The target is bacterial D-alanyl-D-alanine dipeptidase.

Target sequence: MPSHLQGTDSMASELVDIQVFIPNIQIDLKYATADNFTGQIVYNFNRCLLLEVTALRLREVQVELETMGLALKVWDGFRPIAAQWKFWELVPDERYVSDPRKGGRHTRGTAVDVTLITKDGQELPMPSDFDDFSEKAHRDFMGASYEAIKNRELLQEIMKKHGFKGCSFEWWHFDLIGWQNYPPIDIIPQ

Starting minibinder: GEEERNKLKKIVRMAINEFQPDPDGGDDPEEAAQLLFDALKGIAKKFGEIIAEILKEFADMFEASGLPPELIEMVRLAQAKVEELVEKLNQ

This is the structural model for those sequences.
């Protein structure tokens, strides 16, 4: 299988499968399984895609982590606009197409939700789970164990070093620096 | 019920993340607020009072935590837009 999906514009929209581009990266797409806040499978695909430019920077992160006996686990990457609408199952079936130039972060293939694992696949302790919407999820929350805070800070440091910027209220979320330069991608992966 | 409110709260938080302004990138909190409101408008037509409460809760928590002012402003402006929608629907 090719390492990227065919886009409509070869200059702006090459999504790639990060398991092809980044050896040993682990994937646990929360929205491709029922193990998420909706209790439903939202994605009808089970590959983590990113723009190639994002995937290459994430590969640099993975390589550095491996020198420490660590690796990334990815909880989310490219999120189709249609998947966003599935999260609003309580809303009437009313189609709303946001301006593609003003779409969010995951719809551009420039954002990742990640955590750290050991090389044998065990998640490191972190201040909160992925699905936590309390202050424990905040990047600078200090009410967690020393080990959890240390691991969060390591993730933040390594991601920042390789051209990502963190999110103040979700420690696991990172955007490629310059993400605004890449348009939202309106395709449904296969 | 409580389960339904928790689902709405997670949806709102996801939308906040998706449209949060990037202060280093010069994002306009008012424009971000319009995008956030547009994303929530469908569910706000049915659950607008609850959505406004949830937005207020996030804005209050973010402010108490000292998070970036642009993020807080976006959320409070979106709350005001939802409250305006609710008021209009009740007329």
């Amino acid at each position: 299988m090719p390492s990227h999906l065919q886009g409509t514009d070869s200059m702006a929209s090459e999504l790639v499968d990060i398991q092809v581009f980044i050896p040993n990266i682990q994937i646990d797409l929360k929205y491709a399984t029922a193990d998420n806040f909706t209790g439903q499978i939202v994605y009808n695909f089970n590959r983590c895609l990113l723009l190639e430019v994002t995937a290459l920077r994430l590969r640099e992160v993975q390589v550095e982590l491996e020198t420490m006996g660590l690796a990334l686990k990815v909880w989310d990457g490219f999120r189709p606009i249609a998947a966003q609408w599935k999260f609003w199952e309580l809303v009437p079936d009313e189609r709303y197409v946001s301006d593609p130039r003003k779409g969010g972060r995951h719809t551009r293939g420039t954002a990742v939700d990640v955590t750290l694992i050991t090389k044998d696949g065990q998640e490191l302790p972190m201040p909160s789970d992925f699905d936590d919407f309390s202050e424990k999820a905040h990047r600078d929350f200090m009410g967690a164990s020393y080990e959890a805070i240390k691991n969060r800070e390591l993730l933040q440091e390594i991601m920042k070093k390789h051209g990502f910027k963190g999110c103040s209220f979700e420690w696991w979320h990172f955007d490629l620096i310059g993400w605004q330069n890449y348009p939202p991608i309106d395709i449904i992966p296969q | 019920g409580e389960e339904e409110r928790n689902k709405l709260k997670k949806i709102v938080r996801m939308a906040i993340n998706e449209f949060q302004p990037d202060p280093d990138g010069g994002d306009d909190p008012e424009e971000a607020a319009q995008l956030l409101f547009d994303a929530l408008k469908g569910i706000a037509k049915k659950f607008g009072e609850i959505i406004a409460e949830i937005l207020k809760e996030f804005a209050d928590m973010f402010e108490a935590s000292g998070l970036p002012p642009e993020l807080i402003e976006m959320v409070r402006l979106a709350q005001a837009k939802v409250e305006e929608l609710v008021e209009k629907l009740n007329q």

Every structure and effect described here comes from a computed prediction of the interface, not from a measurement.

## Step 1: Asp38Thr/Leu71Ile

Q: In the starting binder, our first reference, Asp38 has no stable partner and Leu71 rests against target Phe169. Does the Asp38Thr/Leu71Ile variant still hold on as well?

A: Yes, about as well in the prediction, and the reference stays. Thr38 only grazes target Leu90 and Tyr96, while the similarly hydrophobic Ile71 keeps the Phe169 contact.

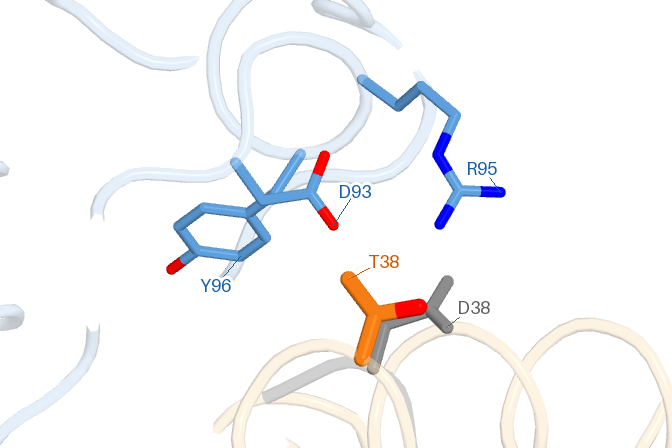
Asp38Thr, with the old side chain in gray, the new one in orange, and target Asp93, Arg95 and Tyr96 in blue. Here and below, any dashes link polar atoms that lie close in one sampled model; only those that persist from model to model count as bonds in the text.

## Step 2: Phe19Tyr/Phe62Leu

Q: Binder Phe19 touches target Gly103, and Phe62 meets target His138 and Phe169. Does Phe19Tyr/Phe62Leu make a weaker binder?

A: Yes, it is predicted to be far weaker and is dropped. No reliable bound arrangement emerges, so contacts cannot tell us whether the added hydroxyl or the lost ring matters more.

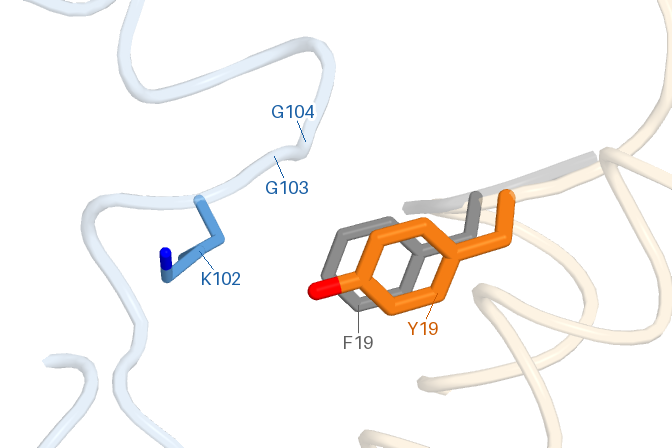
Phe19Tyr beside target Lys102, Gly103 and Gly104.

## Step 3: Ser65Tyr

Q: Ser65, in binder helix 2, brushes target Glu135 and His138. Which way does Ser65Tyr move binding?

A: Predicted binding hardly moves, so serine stays. The tyrosine lies against Glu135 and hydrogen-bonds to it. Elsewhere, binder Ile11 gains target Leu90 while binder Met14 loses target Tyr31, so the changes may cancel.

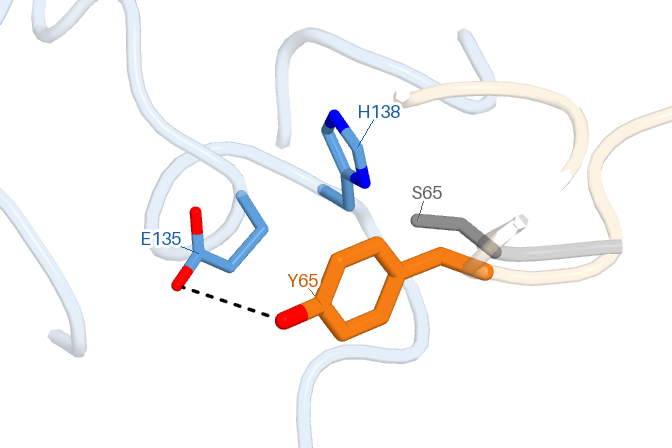
Ser65Tyr with target Glu135 and His138.

## Step 4: Gln20Ser

Q: Binder loop residue Gln20 touches target Arg105 and Phe169, and its backbone hydrogen-bonds to that arginine. Does Gln20Ser compromise recognition?

A: No, modelled recognition is essentially unaffected, and the reference stands. Serine keeps the backbone bond and the Phe169 contact, and its own hydrogen bond to Arg105 may offset the packing lost there.

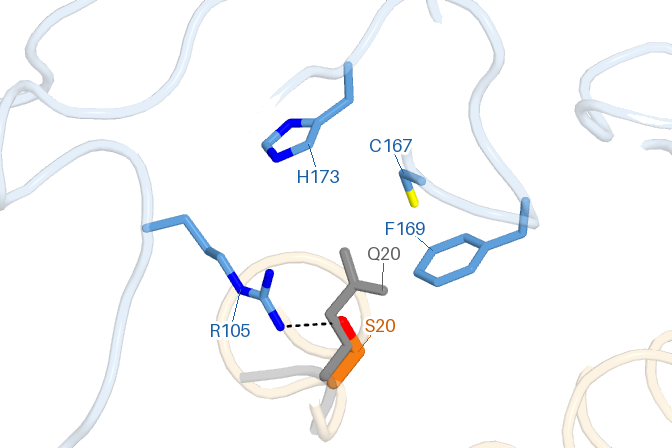
Gln20Ser near target Arg105, Cys167, Phe169 and His173.

## Step 5: Arg13Gln/Leu35Phe

Q: Arg13, in binder helix 1, forms a salt bridge with target Glu170, bonds to the backbone of Asp132, and touches Phe133, Phe169 and Trp172. Binder Leu35, in helix 2, meets target Lys102. Does Arg13Gln/Leu35Phe hold on as well as before?

A: Yes, and it is predicted to hold far better, becoming the reference. Gln13 gives up the salt bridge and Trp172 but keeps Asp132 and both phenylalanines. Phe35 stays against Lys102, and binder Phe19 gains target Trp88. A broad ring may suit the lysine's hydrocarbon stretch, though neither mutation can be credited alone.

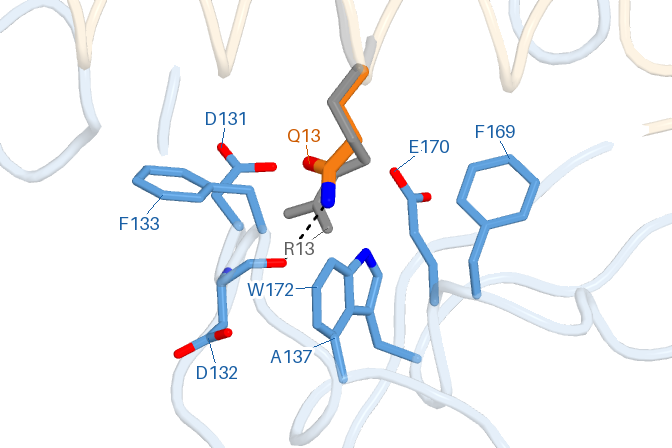
Arg13Gln among target Asp132, Phe133, Phe169, Glu170 and Trp172.

## Step 6: Asn17Val

Q: Asn17, in binder helix 1, sits against target Phe169 and hydrogen-bonds to Glu170 and His173. Does Asn17Val weaken the binder?

A: No, predicted binding is stronger, and this becomes the reference. Valine touches the same residues without those bonds, while its backbone bonds to target Arg105. Binder Phe19 shifts from target Gly103 to Lys102, and target Arg101 gains packing from binder Phe35 and a salt bridge with binder Glu31. The partly aromatic site around position 17 seems to prefer a compact nonpolar group.

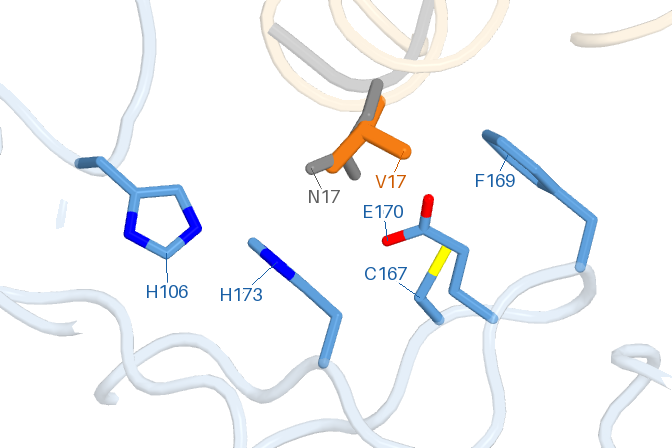
Asn17Val facing target Phe169, Glu170 and His173.

## Step 7: Gly25Gln/Phe35Leu

Q: Binder loop residue Gly25 makes no lasting contact, while Phe35 lies against target Arg101 and Lys102. In which direction does Gly25Gln/Phe35Leu shift binding?

A: Downward in the prediction, so the reference stays. Gln25 merely skims target Gln180, Leu35 has no stable partner, and the bridge from binder Glu31 to Arg101 disappears. Losing the ring is a plausible cause, but it is not isolated.

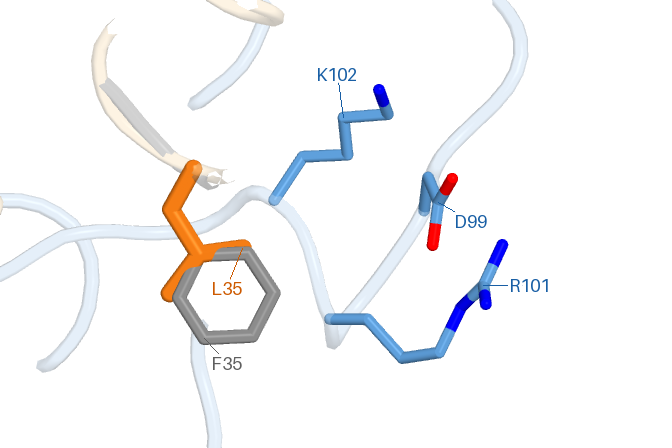
Phe35Leu beside target Asp99, Arg101 and Lys102.

## Step 8: Phe35Lys/Met61Arg

Q: Along binder helix 2, Phe35 meets target Arg101 and Lys102, and Met61 meets target Ser134, Glu135 and His138. Does Phe35Lys/Met61Arg compromise recognition?

A: Yes, severely in the model, and both mutations are discarded. Arg61 adds hydrogen bonds to target His138 and the Phe133 backbone, but Lys35 scarcely reaches Lys102, and binder Glu31 again loses its bridge. A positive charge beside positive target residues may be costly, although Arg61 could also contribute.

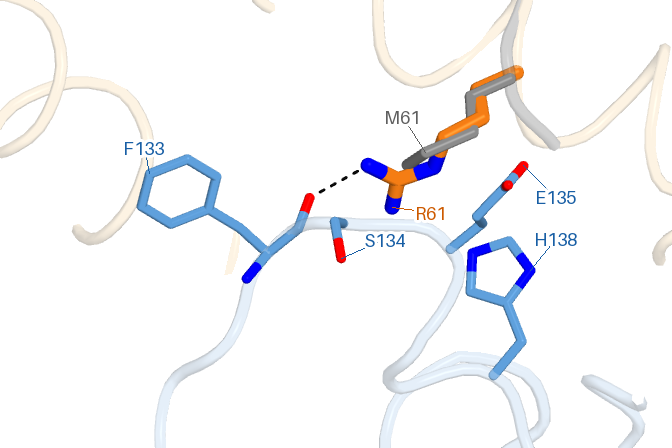
Met61Arg with target Phe133, Ser134, Glu135 and His138.

## Step 9: Ile16Val

Q: Ile16, in binder helix 1, leans on target Phe169. Does the Ile16Val variant keep as good a grip?

A: No, it is predicted to hold less well, so isoleucine stays. Valine still touches Phe169, so the contacts offer no clear explanation. Being a carbon smaller, it may cover the ring less fully.

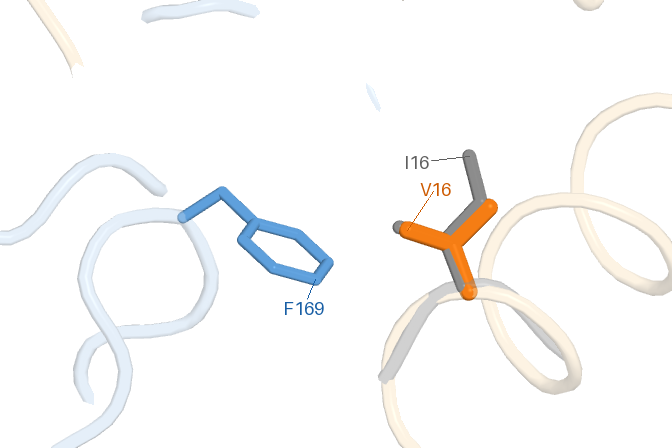
Ile16Val next to target Phe169.

## Step 10: Ala15Ile/Phe35Leu

Q: Ala15, in binder helix 1, touches target Trp88, while Phe35 covers target Arg101 and Lys102. Is Ala15Ile/Phe35Leu a weaker binder?

A: Yes, computed binding is weaker, and the reference stands. Ile15 keeps Trp88, but binder Glu18 loses it, perhaps through crowding. Leu35 again loses contact and the Glu31 bridge goes too, echoing step 7 without isolating the cause.

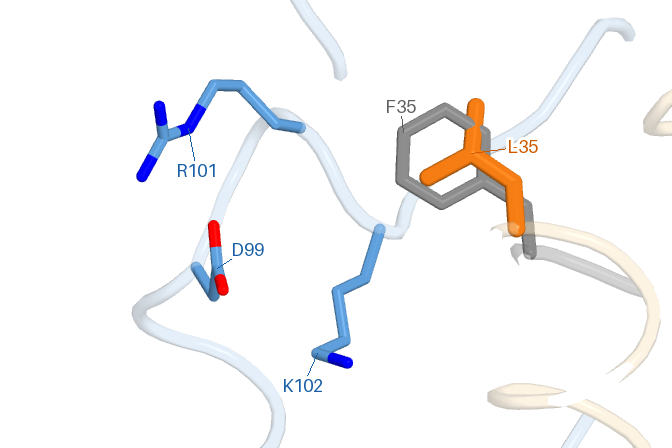
Phe35Leu near target Asp99, Arg101 and Lys102.

## Step 11: Glu18Lys/Phe58Ile

Q: Binder Glu18 forms a salt bridge with target Arg79 and bonds to the backbone of Arg105 and His106. Binder Phe58 rests on target Phe133. Which way does Glu18Lys/Phe58Ile take binding?

A: Predicted binding falls sharply, and the pair is dropped. The model cannot place the binder with confidence. Reversing the charge beside Arg79 is a likely problem, though removing the ring at position 58 may also hurt.

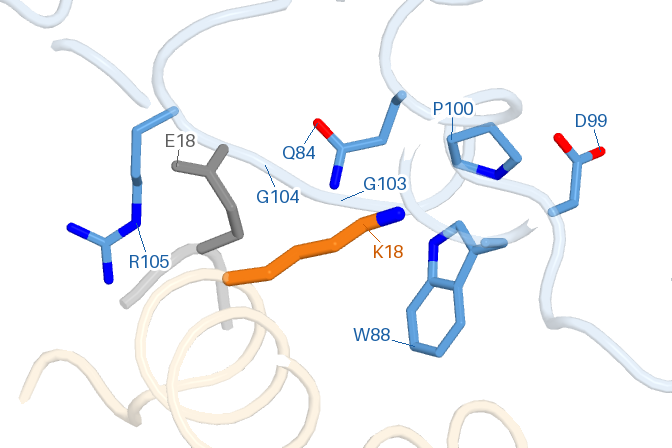
Glu18Lys among target Gln84, Trp88, Gly104 and Arg105.

## Step 12: Asp38Glu/Pro68Val

Q: Binder Asp38 now pairs with target Lys102 and bonds through its backbone to target Tyr96. Pro68, in a binder loop, grazes target Ser168. Does Asp38Glu/Pro68Val impair recognition?

A: No, predicted recognition is about the same, and the reference stays. Glu38 keeps the salt bridge but not the Tyr96 bond, Val68 has no steady partner, and binder Lys45 gains a bridge to target Glu94. Preserving the charge at position 38 may soften the change.

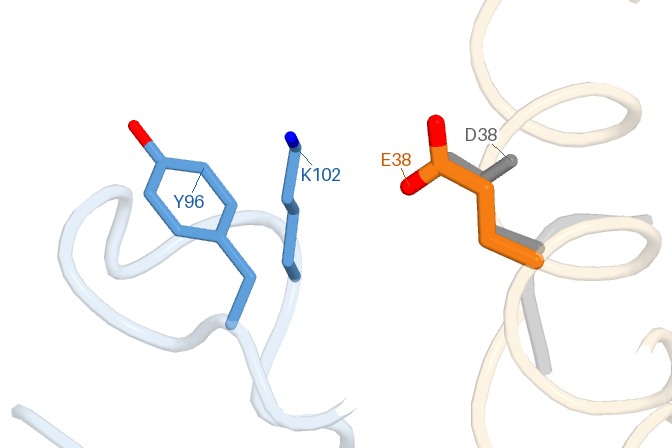
Asp38Glu with target Tyr96 and Lys102.

## Step 13: Pro68Ala

Q: Binder Pro68 has only that glancing contact with target Ser168. Does Pro68Ala hold on equally well?

A: Yes, about equally in the model, and the reference is unchanged. Alanine makes no lasting contact, suggesting that proline contributes little here.

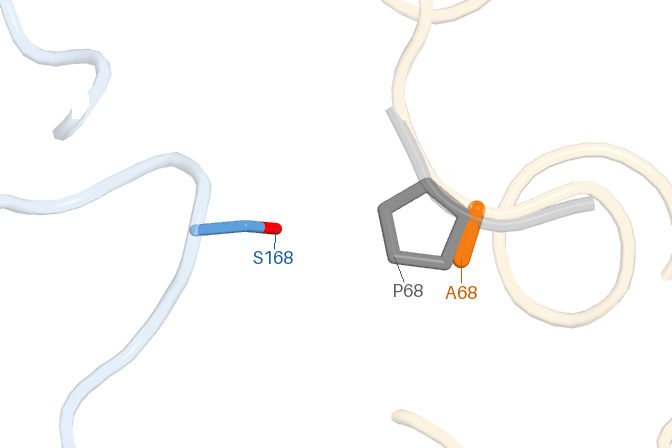
Pro68Ala near target Ser168.

## Step 14: Phe35Tyr/Leu71Gln

Q: Binder Phe35 contacts target Arg101 and Lys102, and Leu71, in binder helix 3, contacts target Phe169. Does Phe35Tyr/Leu71Gln weaken binding?

A: Yes, the predicted loss is large, and neither mutation is kept. Tyr35 retains only Lys102, and binder Glu31 loses its bridge. Gln71 still touches Phe169 and bonds to target Ser168, while binder Gln13 loses Phe169. Both mutations add polarity where nonpolar packing may be preferred, and either could be responsible.

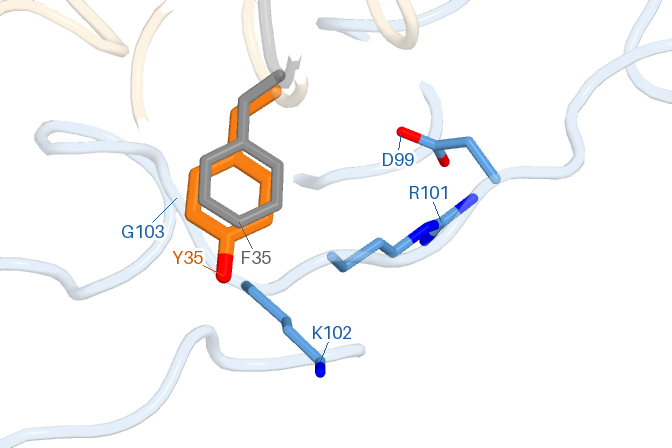
Phe35Tyr beside target Asp99, Arg101, Lys102 and Gly103.

## Step 15: Phe19Leu/Leu67Ala

Q: Binder Phe19 nestles against target Trp88, Lys102 and Gly104, and binder loop residue Leu67 touches target Ser168. In which direction does Phe19Leu/Leu67Ala move binding?

A: Predicted binding declines, so the reference stays. Leu19 loses Gly104, Ala67 loses Ser168, and binder Ser65 no longer bonds to target His138. The smaller side chains probably fill the interface less well.

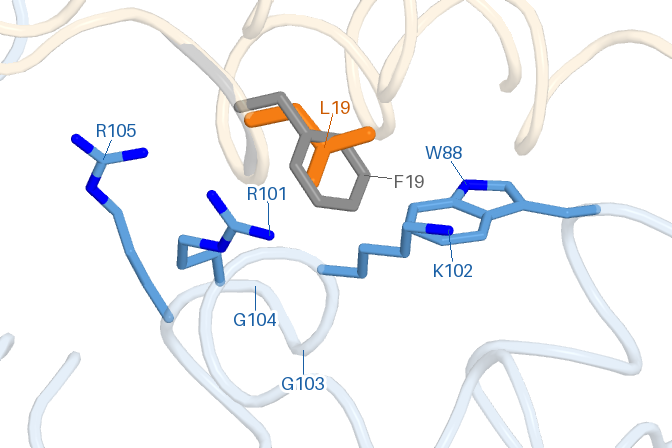
Phe19Leu among target Trp88, Lys102 and Gly104.

## Step 16: Gln20Met/Pro68Glu

Q: In the binder's loops, Gln20 lies against target Arg105 and Phe169, and Pro68 skims target Ser168. Does Gln20Met/Pro68Glu compromise recognition?

A: No, modelled recognition improves, making this the reference. Met20 keeps the glutamine's contacts, including the backbone bond to Arg105, and also reaches target Cys167. Glu68 hydrogen-bonds to Ser168. The extra nonpolar packing, the new bond or both may explain the gain.

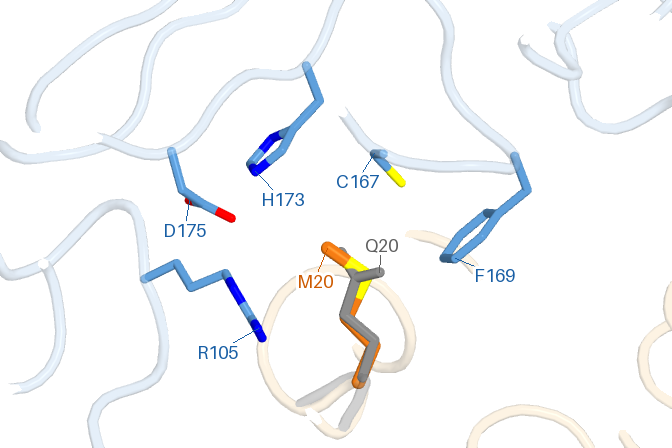
Gln20Met with target Arg105, Cys167 and Phe169.

## What this target wants

The best design carries Arg13Gln/Asn17Val/Gln20Met/Leu35Phe/Pro68Glu and is predicted to bind far better than the start.

Final sequence: GEEERNKLKKIVQMAIVEFMPDPDGGDDPEEAAQFLFDALKGIAKKFGEIIAEILKEFADMFEASGLEPELIEMVRLAQAKVEELVEKLNQ

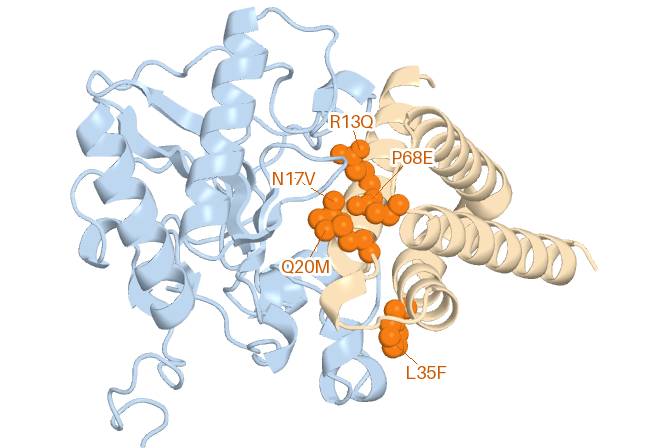
The final complex, with the target in pale blue, the binder in pale orange and the mutated side chains as orange spheres.

The predictions favor surrounding target Phe169 with nonpolar binder side chains: Ile16, Val17, Met20, Phe62 and Leu71. Single mutations give the clearest evidence, favoring isoleucine over valine at 16 and valine over asparagine at 17.

Paired mutations suggest keeping binder Phe35 against target Arg101 and Lys102, binder Phe19 against target Trp88, and binder Gln13 and Phe58 against target Phe133. They also point to an acidic residue at binder position 18, facing target Arg79. Binder positions 38, 65 and 68 appear more tolerant.

The predictions argue against variants that shrink the nonpolar contacts, make them more polar, or put lysine beside the target's positive residues. Extra hydrogen bonds alone are no promise of better predicted binding.